Q: What is the target, and where does the antibody sit?

A: It is magnesium-dependent phosphatase-1 from Tuberaceae. The site is mostly loops, mixing aromatic and charged residues. All structures and outcomes here are computed, not measured.

Q: The target sequence is: MDPPKTLTDTHPLPKLIIFDLDFTLWPYWIDTHAIPPLRLPPPPPPPPPPPSSPLPTLLDATNTPLPLYPATLPLLAHLASASGVRLAVASRTHTPALALQALDLYNVRQYFDYLEIYPGSKTRHMHRLREKSGVEFRDMLFFDDERRNRDVCGLGVWFVLVGERGVGGGLFDRGVRGWRGGVGVAGAEEGKEVVEVVEVGLI

The starting antibody Fv is: VH: QVQLVESGAEVKKPGSSVKVSCKASGGIFSIPGISWVRQAPGRGLEWMGRFHPRLGAANYAQNFPGRVTITADKSTSTVYMELRSLTSDDTAVYYCARVHYGKALDVWGQGTMVTVSS VL: AIRMTQSPSTLSASVGDRVTITCRASQTLYDFLAWYQQKPGKAPKLLIYDADFLLSGVPSRFSGSGSGTEFTLTISSLQPDDFATYYCQQPYPFPSATFGQGTRLEIK

The two are predicted to dock like this:
Amino acid sequence: MDPPKTLTDTHPLPKLIIFDLDFTLWPYWIDTHAIPPLRLPPPPPPPPPPPSSPLPTLLDATNTPLPLYPATLPLLAHLASASGVRLAVASRTHTPALALQALDLYNVRQYFDYLEIYPGSKTRHMHRLREKSGVEFRDMLFFDDERRNRDVCGLGVWFVLVGERGVGGGLFDRGVRGWRGGVGVAGAEEGKEVVEVVEVGLI
Amino acid sequence: QVQLVESGAEVKKPGSSVKVSCKASGGIFSIPGISWVRQAPGRGLEWMGRFHPRLGAANYAQNFPGRVTITADKSTSTVYMELRSLTSDDTAVYYCARVHYGKALDVWGQGTMVTVSS
Amino acid sequence: AIRMTQSPSTLSASVGDRVTITCRASQTLYDFLAWYQQKPGKAPKLLIYDADFLLSGVPSRFSGSGSGTEFTLTISSLQPDDFATYYCQQPYPFPSATFGQGTRLEIK
Repeated sequence: MDPPKTLTDTHPLPKLIIFDLDFTLWPYWIDTHAIPPLRLPPPPPPPPPPPSSPLPTLLDATNTPLPLYPATLPLLAHLASASGVRLAVASRTHTPALALQALDLYNVRQYFDYLEIYPGSKTRHMHRLREKSGVEFRDMLFFDDERRNRDVCGLGVWFVLVGERGVGGGLFDRGVRGWRGGVGVAGAEEGKEVVEVVEVGLI
Repeated sequence: QVQLVESGAEVKKPGSSVKVSCKASGGIFSIPGISWVRQAPGRGLEWMGRFHPRLGAANYAQNFPGRVTITADKSTSTVYMELRSLTSDDTAVYYCARVHYGKALDVWGQGTMVTVSS
Repeated sequence: AIRMTQSPSTLSASVGDRVTITCRASQTLYDFLAWYQQKPGKAPKLLIYDADFLLSGVPSRFSGSGSGTEFTLTISSLQPDDFATYYCQQPYPFPSATFGQGTRLEIK
């Protein structure tokens, strides 16, 4: 996956990029689709797989595969390499410890500067992220698959609706461009904007 | 808008099996899940299990030990629930329902009456 | 499994009344609780999920509240269309998702 174009142009980036987990980074609900313990699958036999690597997958106690979305790992790697951008998780999951274990086993936990994982309204998650990071709400870009979580827009956080394919470079670029347009046009007068970025086939 | 259409009413003998179908109009098998819920006449709602189309995995209620299998056919956008070893206590309306936000059941089929009698 | 207990089992009320139905869980659900309405011969209809989030198209006289182990469904001014049976549900499948036993709301 090539870097998202908005990471390599000369235009502004949000200071904090925030991701939901379930149906955003992975296509399942960790609290209802996964039965602990989680584990890595057996390593493939030699020779090793080609350099364009297969999707990381975990197994649950019943051998159900728990994959990431195809673009999750390459997107996070590009974002973690970018200057001036911090990463966070905001998740409502009923099983925070299991979600943290999954992030560890996928080997993606180290990409995140902040982890806000607990039940309740995501407006609380955003308040805690502001407190911990010092980043103002208008400089936060939040990716989430559930429309109910658009209530964060009332704080000034920019919301991106994630479609059935999860996160990706195209969705990320559309989200950043929406944030840039709102900051440049509406930021002085409107307060907040909802960025509706949709993939074909969901609207 | 998604609609769920179930197969027609069935009359079965004790000891046999029933397989109820649930077709999702609008055709895409990208939803988080389909659950099956039954309701005996004059009784409350009883959850039977859930199927996760993308993972190809199902979870079953413990009160149906080994008796329920939920499967799907992506090409026809249809989910099936098979209940084995029927008794008269299995006489009920069987609903399929889409699992969506809050893990709630936001779209319901019309229900399939299954009558188990000798 | 998480036990769900509704009260009352039957409630008689008049058009215009404010009614409240209670649902209790045997362990915390946080805010993960749904409410359904069912009329005779029909499938249940989702009204509220996540304890207090009203679905689009559901009349604003319906509201939900609560967290943890105690939840309420309120109808602020009862209408003729509201006479039905109401169920709460905890949606987690381990070991089974469960419904309350139902509350039948009858015309007085």

How are residues labelled?

A: H: and L: mark the antibody's heavy and light chains, and unprefixed residues are the target's. Numbering is sequential along each chain. Each trial modifies the template, the best design so far.

Q: Is binding likely to suffer with lysine in place of H:Tyr101, glutamate in place of L:Tyr30, arginine in place of L:Tyr49 and methionine in place of L:Phe94?

A: Yes, predicted binding suffers greatly. The lysine and arginine form salt bridges with Asp145 and Glu146 respectively, and the glutamate still meets His94 and Pro119. But L:49 leaves Arg148, L:94 leaves Thr32, and Arg92 loses L:Phe32 and L:Asp50. Those losses may outweigh the new charge pairs.

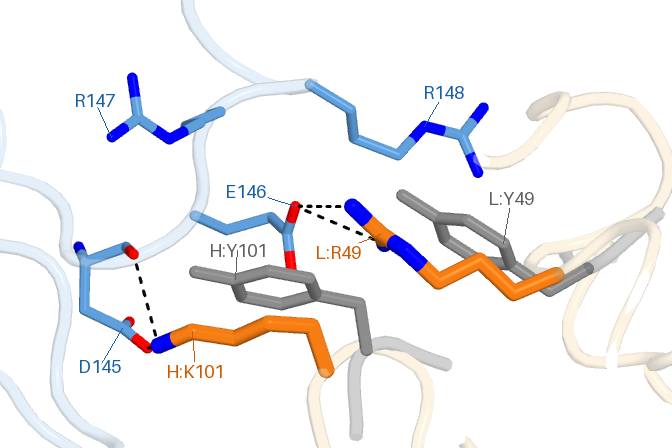
Lysine at H:101 and arginine at L:49 near Asp145, Glu146 and Arg148, with old side chains gray, new ones orange and target residues blue. Throughout, dashed lines are the polar contacts of just the one model drawn; some don't hold up in repeat predictions, and the text doesn't count them.

Q: Could valine in place of L:Ala97 cost some grip?

A: No, the predicted grip tightens, and this becomes the template. Neither side chain at this CDR-L3 position steadily touches the target, so contacts don't explain the gain.

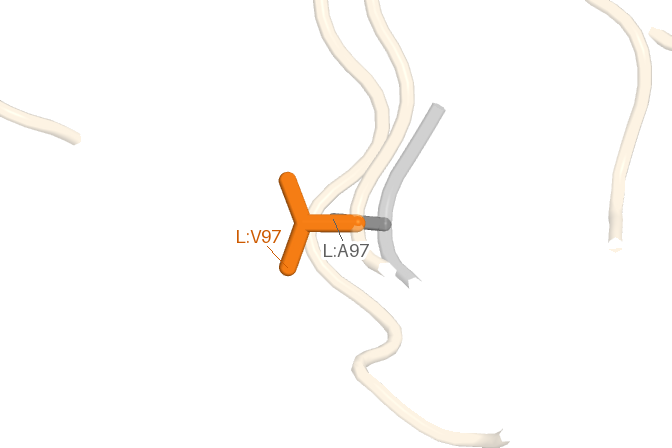
Valine at L:97, with no target residue close enough to draw.

Q: Which way does affinity move with glycine in place of H:His52, isoleucine in place of L:Leu29, and serine in place of both L:Pro91 and L:Pro93?

A: Sharply downward in the prediction, with no reliable placement of the antibody. In the template, the histidine meets Pro27 and His33, the prolines lie by Thr32, and the leucine has no steady contact. Adding glycine while removing prolines may loosen the loops.

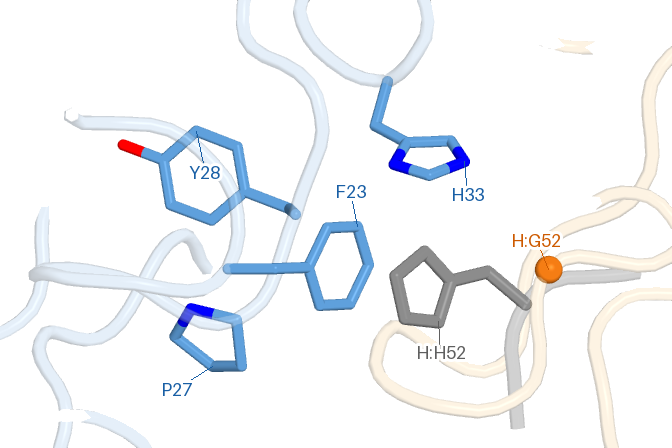
Glycine at H:52 near Pro27, Tyr28 and His33.

Q: How would glycine in place of H:His52 fare alone?

A: It is predicted to fare worse than the template. CDR-H2 loses a hydrogen bond to Pro27's backbone and packing against His33, while L:Phe94 leaves Ile35. A new backbone hydrogen bond between H:Pro32 and His33 apparently doesn't compensate.

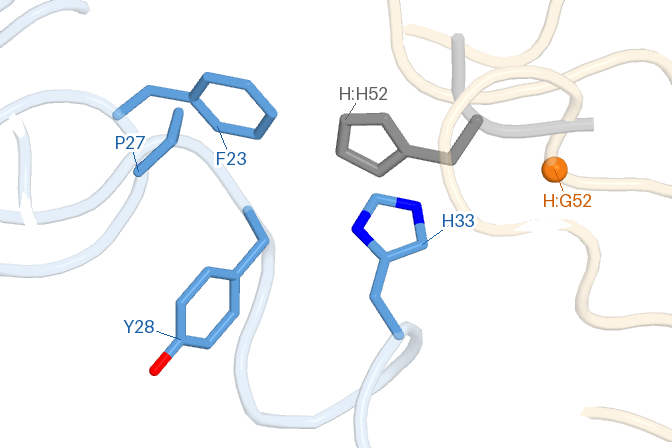
Glycine at H:52 alongside Phe23, Pro27, Tyr28 and His33.

Q: Can I safely order serine in place of H:Ala57, glycine in place of H:Val99, arginine in place of L:Asp50 and tyrosine in place of L:Phe94?

A: No, expected binding drops steeply, and no convincing complex forms. L:Asp50 pairs with Arg92 and Arg148, which would probably repel an arginine. The other replacements alter residues resting on Thr64, Trp29, Thr32 and Ile35, so blame remains uncertain.

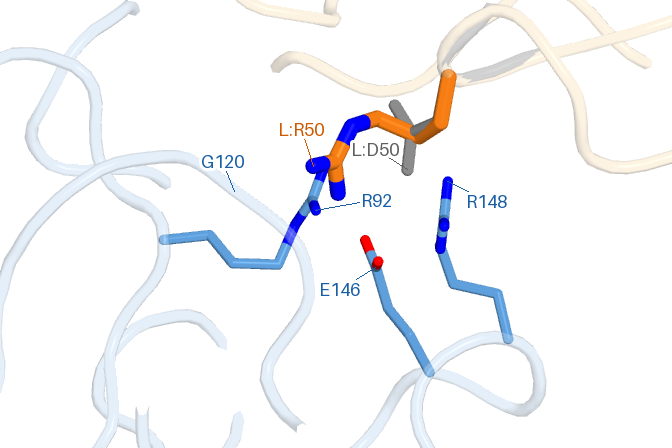
Arginine at L:50, overlaid on the template's pose, near Arg92, Glu146 and Arg148.

Q: True or false: threonine in place of L:Pro93 boosts affinity.

A: False; predicted affinity goes down. Threonine keeps proline's packing against Thr32 and adds a hydrogen bond to its backbone. However, H:Arg50 loses its own bond to that backbone and L:Phe94 leaves Thr32, seemingly a poor trade.

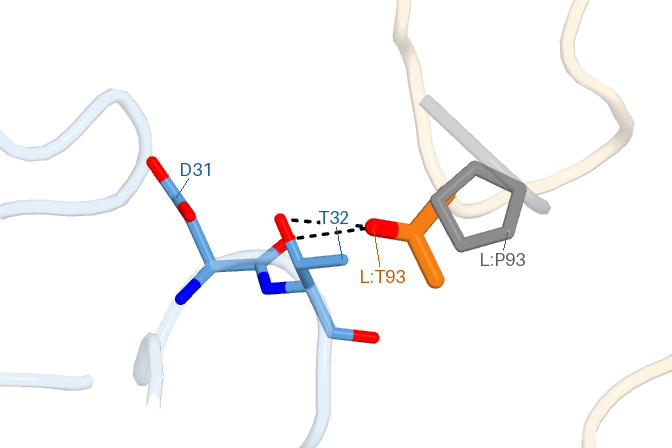
Threonine at L:93 beside Asp31 and Thr32.

Q: Would it hurt to have glutamine in place of H:His100, lysine in place of H:Tyr101, leucine in place of L:Tyr92 and serine in place of L:Pro93?

A: No, this is predicted to help, and all four enter the template. Serine hydrogen-bonds to Thr32's backbone as H:Arg50 lets go of it. Leucine keeps His94 but loses Thr32, glutamine grazes Trp29 like histidine, and lysine gives up Asp145 and Glu146. These contacts don't clearly explain the gain, and no single replacement can claim it.

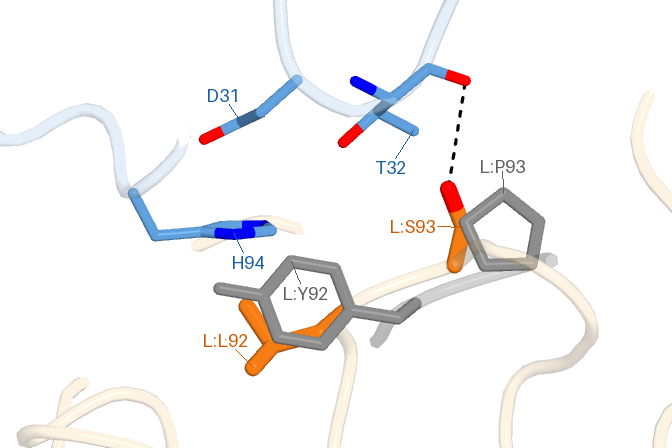
Leucine at L:92 and serine at L:93 near Asp31, Thr32 and His94.

Q: Could the grip slip with isoleucine in place of H:His52, glutamine in place of H:Lys103, methionine in place of L:Leu92 and leucine in place of L:Ser93?

A: Yes, the modelled grip loosens. Glutamine trades lysine's salt bridge with Asp31 for hydrogen bonds to Asp31 and Thr32. Isoleucine loses the Pro27 bond, methionine leaves His94, and L:93 shifts from Thr32 to Ile35. New contacts from H:Arg50 and L:Asp31 seem insufficient to compensate.

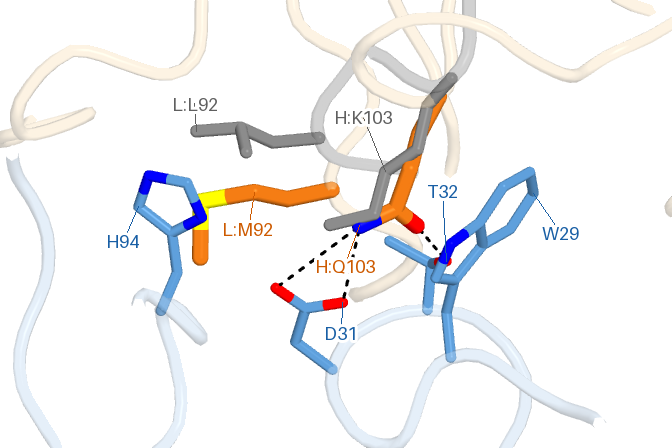
Glutamine at H:103 and methionine at L:92 near Trp29, Asp31, Thr32 and His94.

Q: Where does affinity go with serine in place of H:Ala57, isoleucine in place of H:Gly102, arginine in place of H:Lys103 and valine in place of L:Asp50?

A: Far downward, as computed, with no dependable binding arrangement. Valine cannot form aspartate's salt bridges to Arg92 and Arg148, and the bulkier CDR-H3 residues may crowd Glu146 and Trp29. Neither effect is isolated.

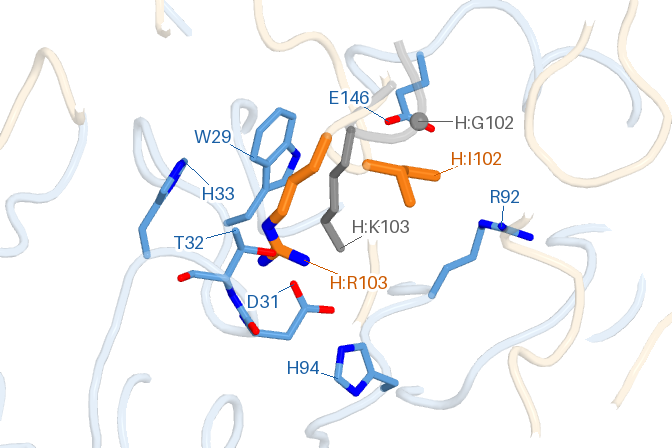
Isoleucine at H:102 and arginine at H:103, overlaid on the template's pose, near Trp29, Asp31 and Glu146.

Q: How would leucine in place of L:Tyr49 compare with the template?

A: Predicted binding is worse. This framework tyrosine lies against Arg148, which leucine hardly reaches. A broad ring probably suits arginine's flat charged group better.

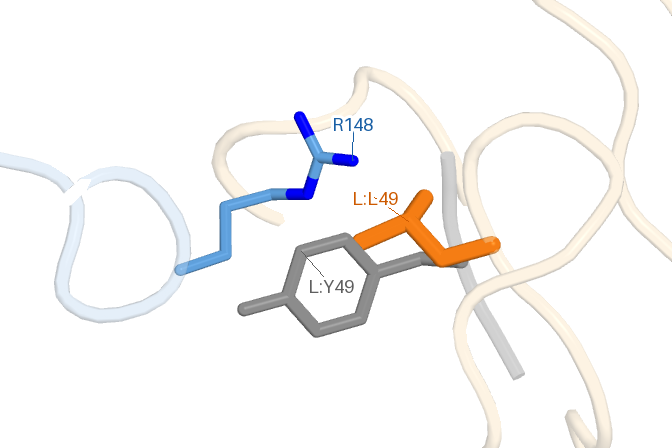
Leucine at L:49 beside Arg148.

Q: Can I order glutamine in place of H:Lys103 alone without losing binding?

A: No, predicted binding falls sharply, and the antibody's position becomes uncertain. Lysine lies along Trp29 and pairs with Asp31, so its charge likely matters. The same glutamine does less harm in the earlier combination, suggesting that its surroundings matter too.

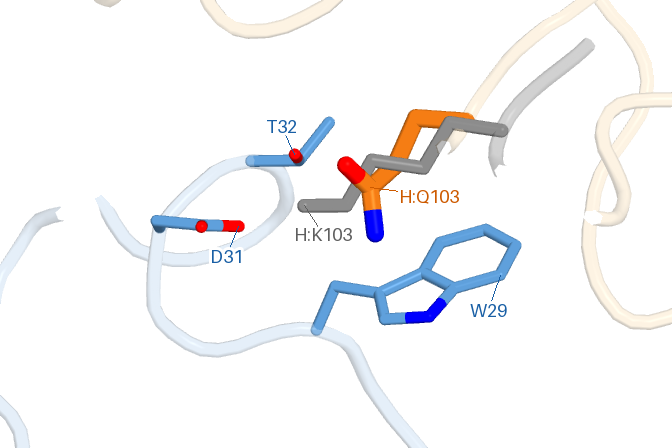
Glutamine at H:103 near Trp29, Asp31 and Thr32.

Q: True or false: threonine in place of L:Ser93 raises affinity.

A: False; computed affinity stays about level, and serine remains. Threonine only brushes Asp31 and Thr32, so serine's hydrogen bond to the Thr32 backbone appears dispensable.

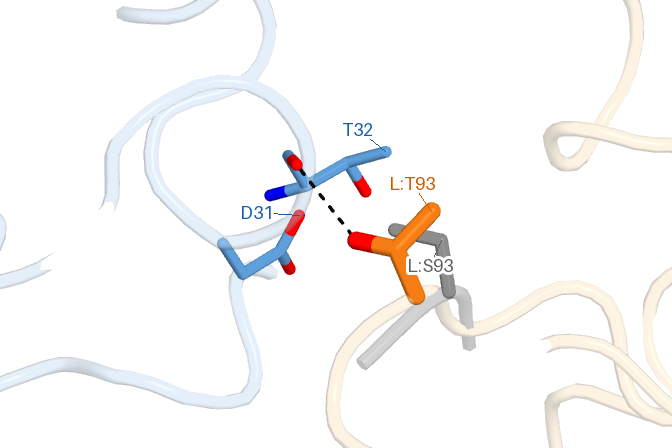
Threonine at L:93 near Asp31 and Thr32.

Q: Is the interaction hurt by arginine in place of H:Ser30, phenylalanine in place of H:Pro32, histidine in place of H:Lys103 and glutamate in place of L:Asp50?

A: Yes, the predicted harm is large, with no trustworthy complex. Mostly neutral histidine may forfeit the Asp31 salt bridge, phenylalanine may crowd proline's spot against Phe23 and Trp29, and glutamate may be too long for Arg92 and Arg148. The trial cannot separate these possibilities.

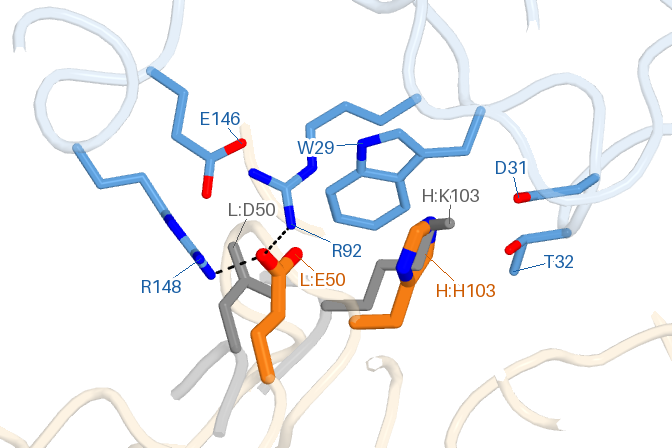
Glutamate at L:50 and histidine at H:103 near Trp29, Asp31, Arg92 and Arg148.

Q: Could the grip weaken with phenylalanine in place of H:Ile31, glycine in place of H:His52, methionine in place of H:Leu105 and tryptophan in place of L:Asp52?

A: No, the predicted grip tightens, and all four are kept. Contacts don't explain why. Glycine loses Pro27 and Tyr28 and only skims His33, tryptophan gives up a salt bridge to Arg148, and the other positions have no steady contact before or after. Since this glycine alone hurts an earlier template, its effect probably depends on the surrounding sequence.

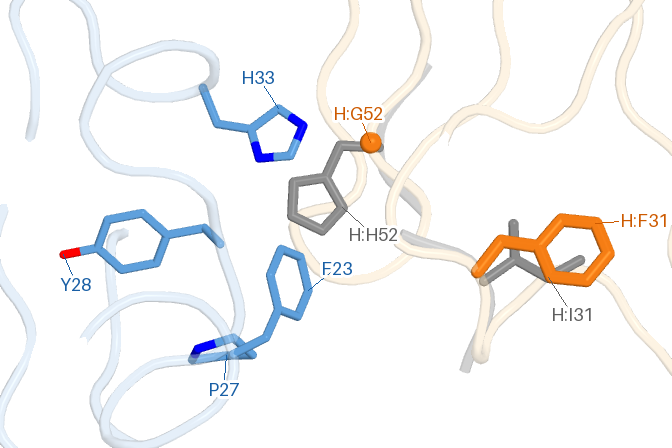
Glycine at H:52 and phenylalanine at H:31, with Phe23, Pro27, Tyr28 and His33.

Q: Which design is best overall?

A: That latest template, predicted to bind far better than the start: VH: QVQLVESGAEVKKPGSSVKVSCKASGGIFSFPGISWVRQAPGRGLEWMGRFGPRLGAANYAQNFPGRVTITADKSTSTVYMELRSLTSDDTAVYYCARVQKGKAMDVWGQGTMVTVSS VL: AIRMTQSPSTLSASVGDRVTITCRASQTLYDFLAWYQQKPGKAPKLLIYDAWFLLSGVPSRFSGSGSGTEFTLTISSLQPDDFATYYCQQPLSFPSVTFGQGTRLEIK

It carries H:Phe31, H:Gly52, H:Gln100, H:Lys101, H:Met105, L:Trp52, L:Leu92, L:Ser93 and L:Val97, and its interface is modelled with confidence.

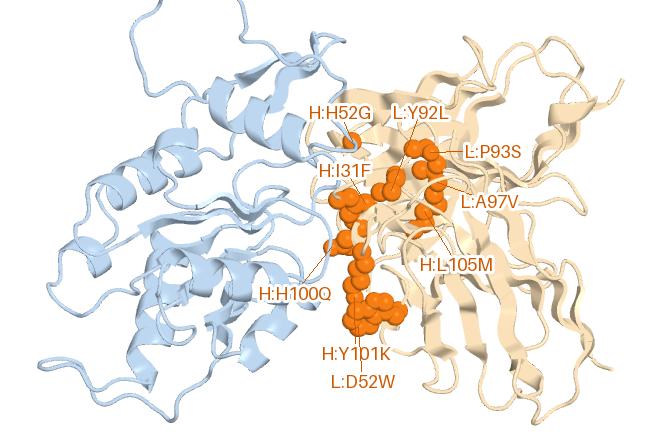
The final complex, with the target pale blue, the antibody pale orange and side chains that differ from the start as orange spheres.

Q: What does this target want from a binder?

A: The predictions favor lysine at H:103 against Trp29 and Asp31, and tyrosine's ring at L:49 against Arg148. Single replacements support both, as well as valine at L:97, outside the contacts. Aspartate at L:50, pairing with Arg92 and Arg148, also looks important, though it only changes in combinations.

Around these, the best model keeps nonpolar H:Pro32 and H:Val99 on Trp29, H:Leu55 on Tyr28 and His33, acidic L:Asp31 on Arg92, and light-chain aromatic rings on Ile35, His94 and Pro119. The predictions discourage disturbing the charge pairs at H:103 and L:50, stripping rigidity from several loop positions at once, and adding hydrogen bonds or salt bridges at the expense of existing contacts.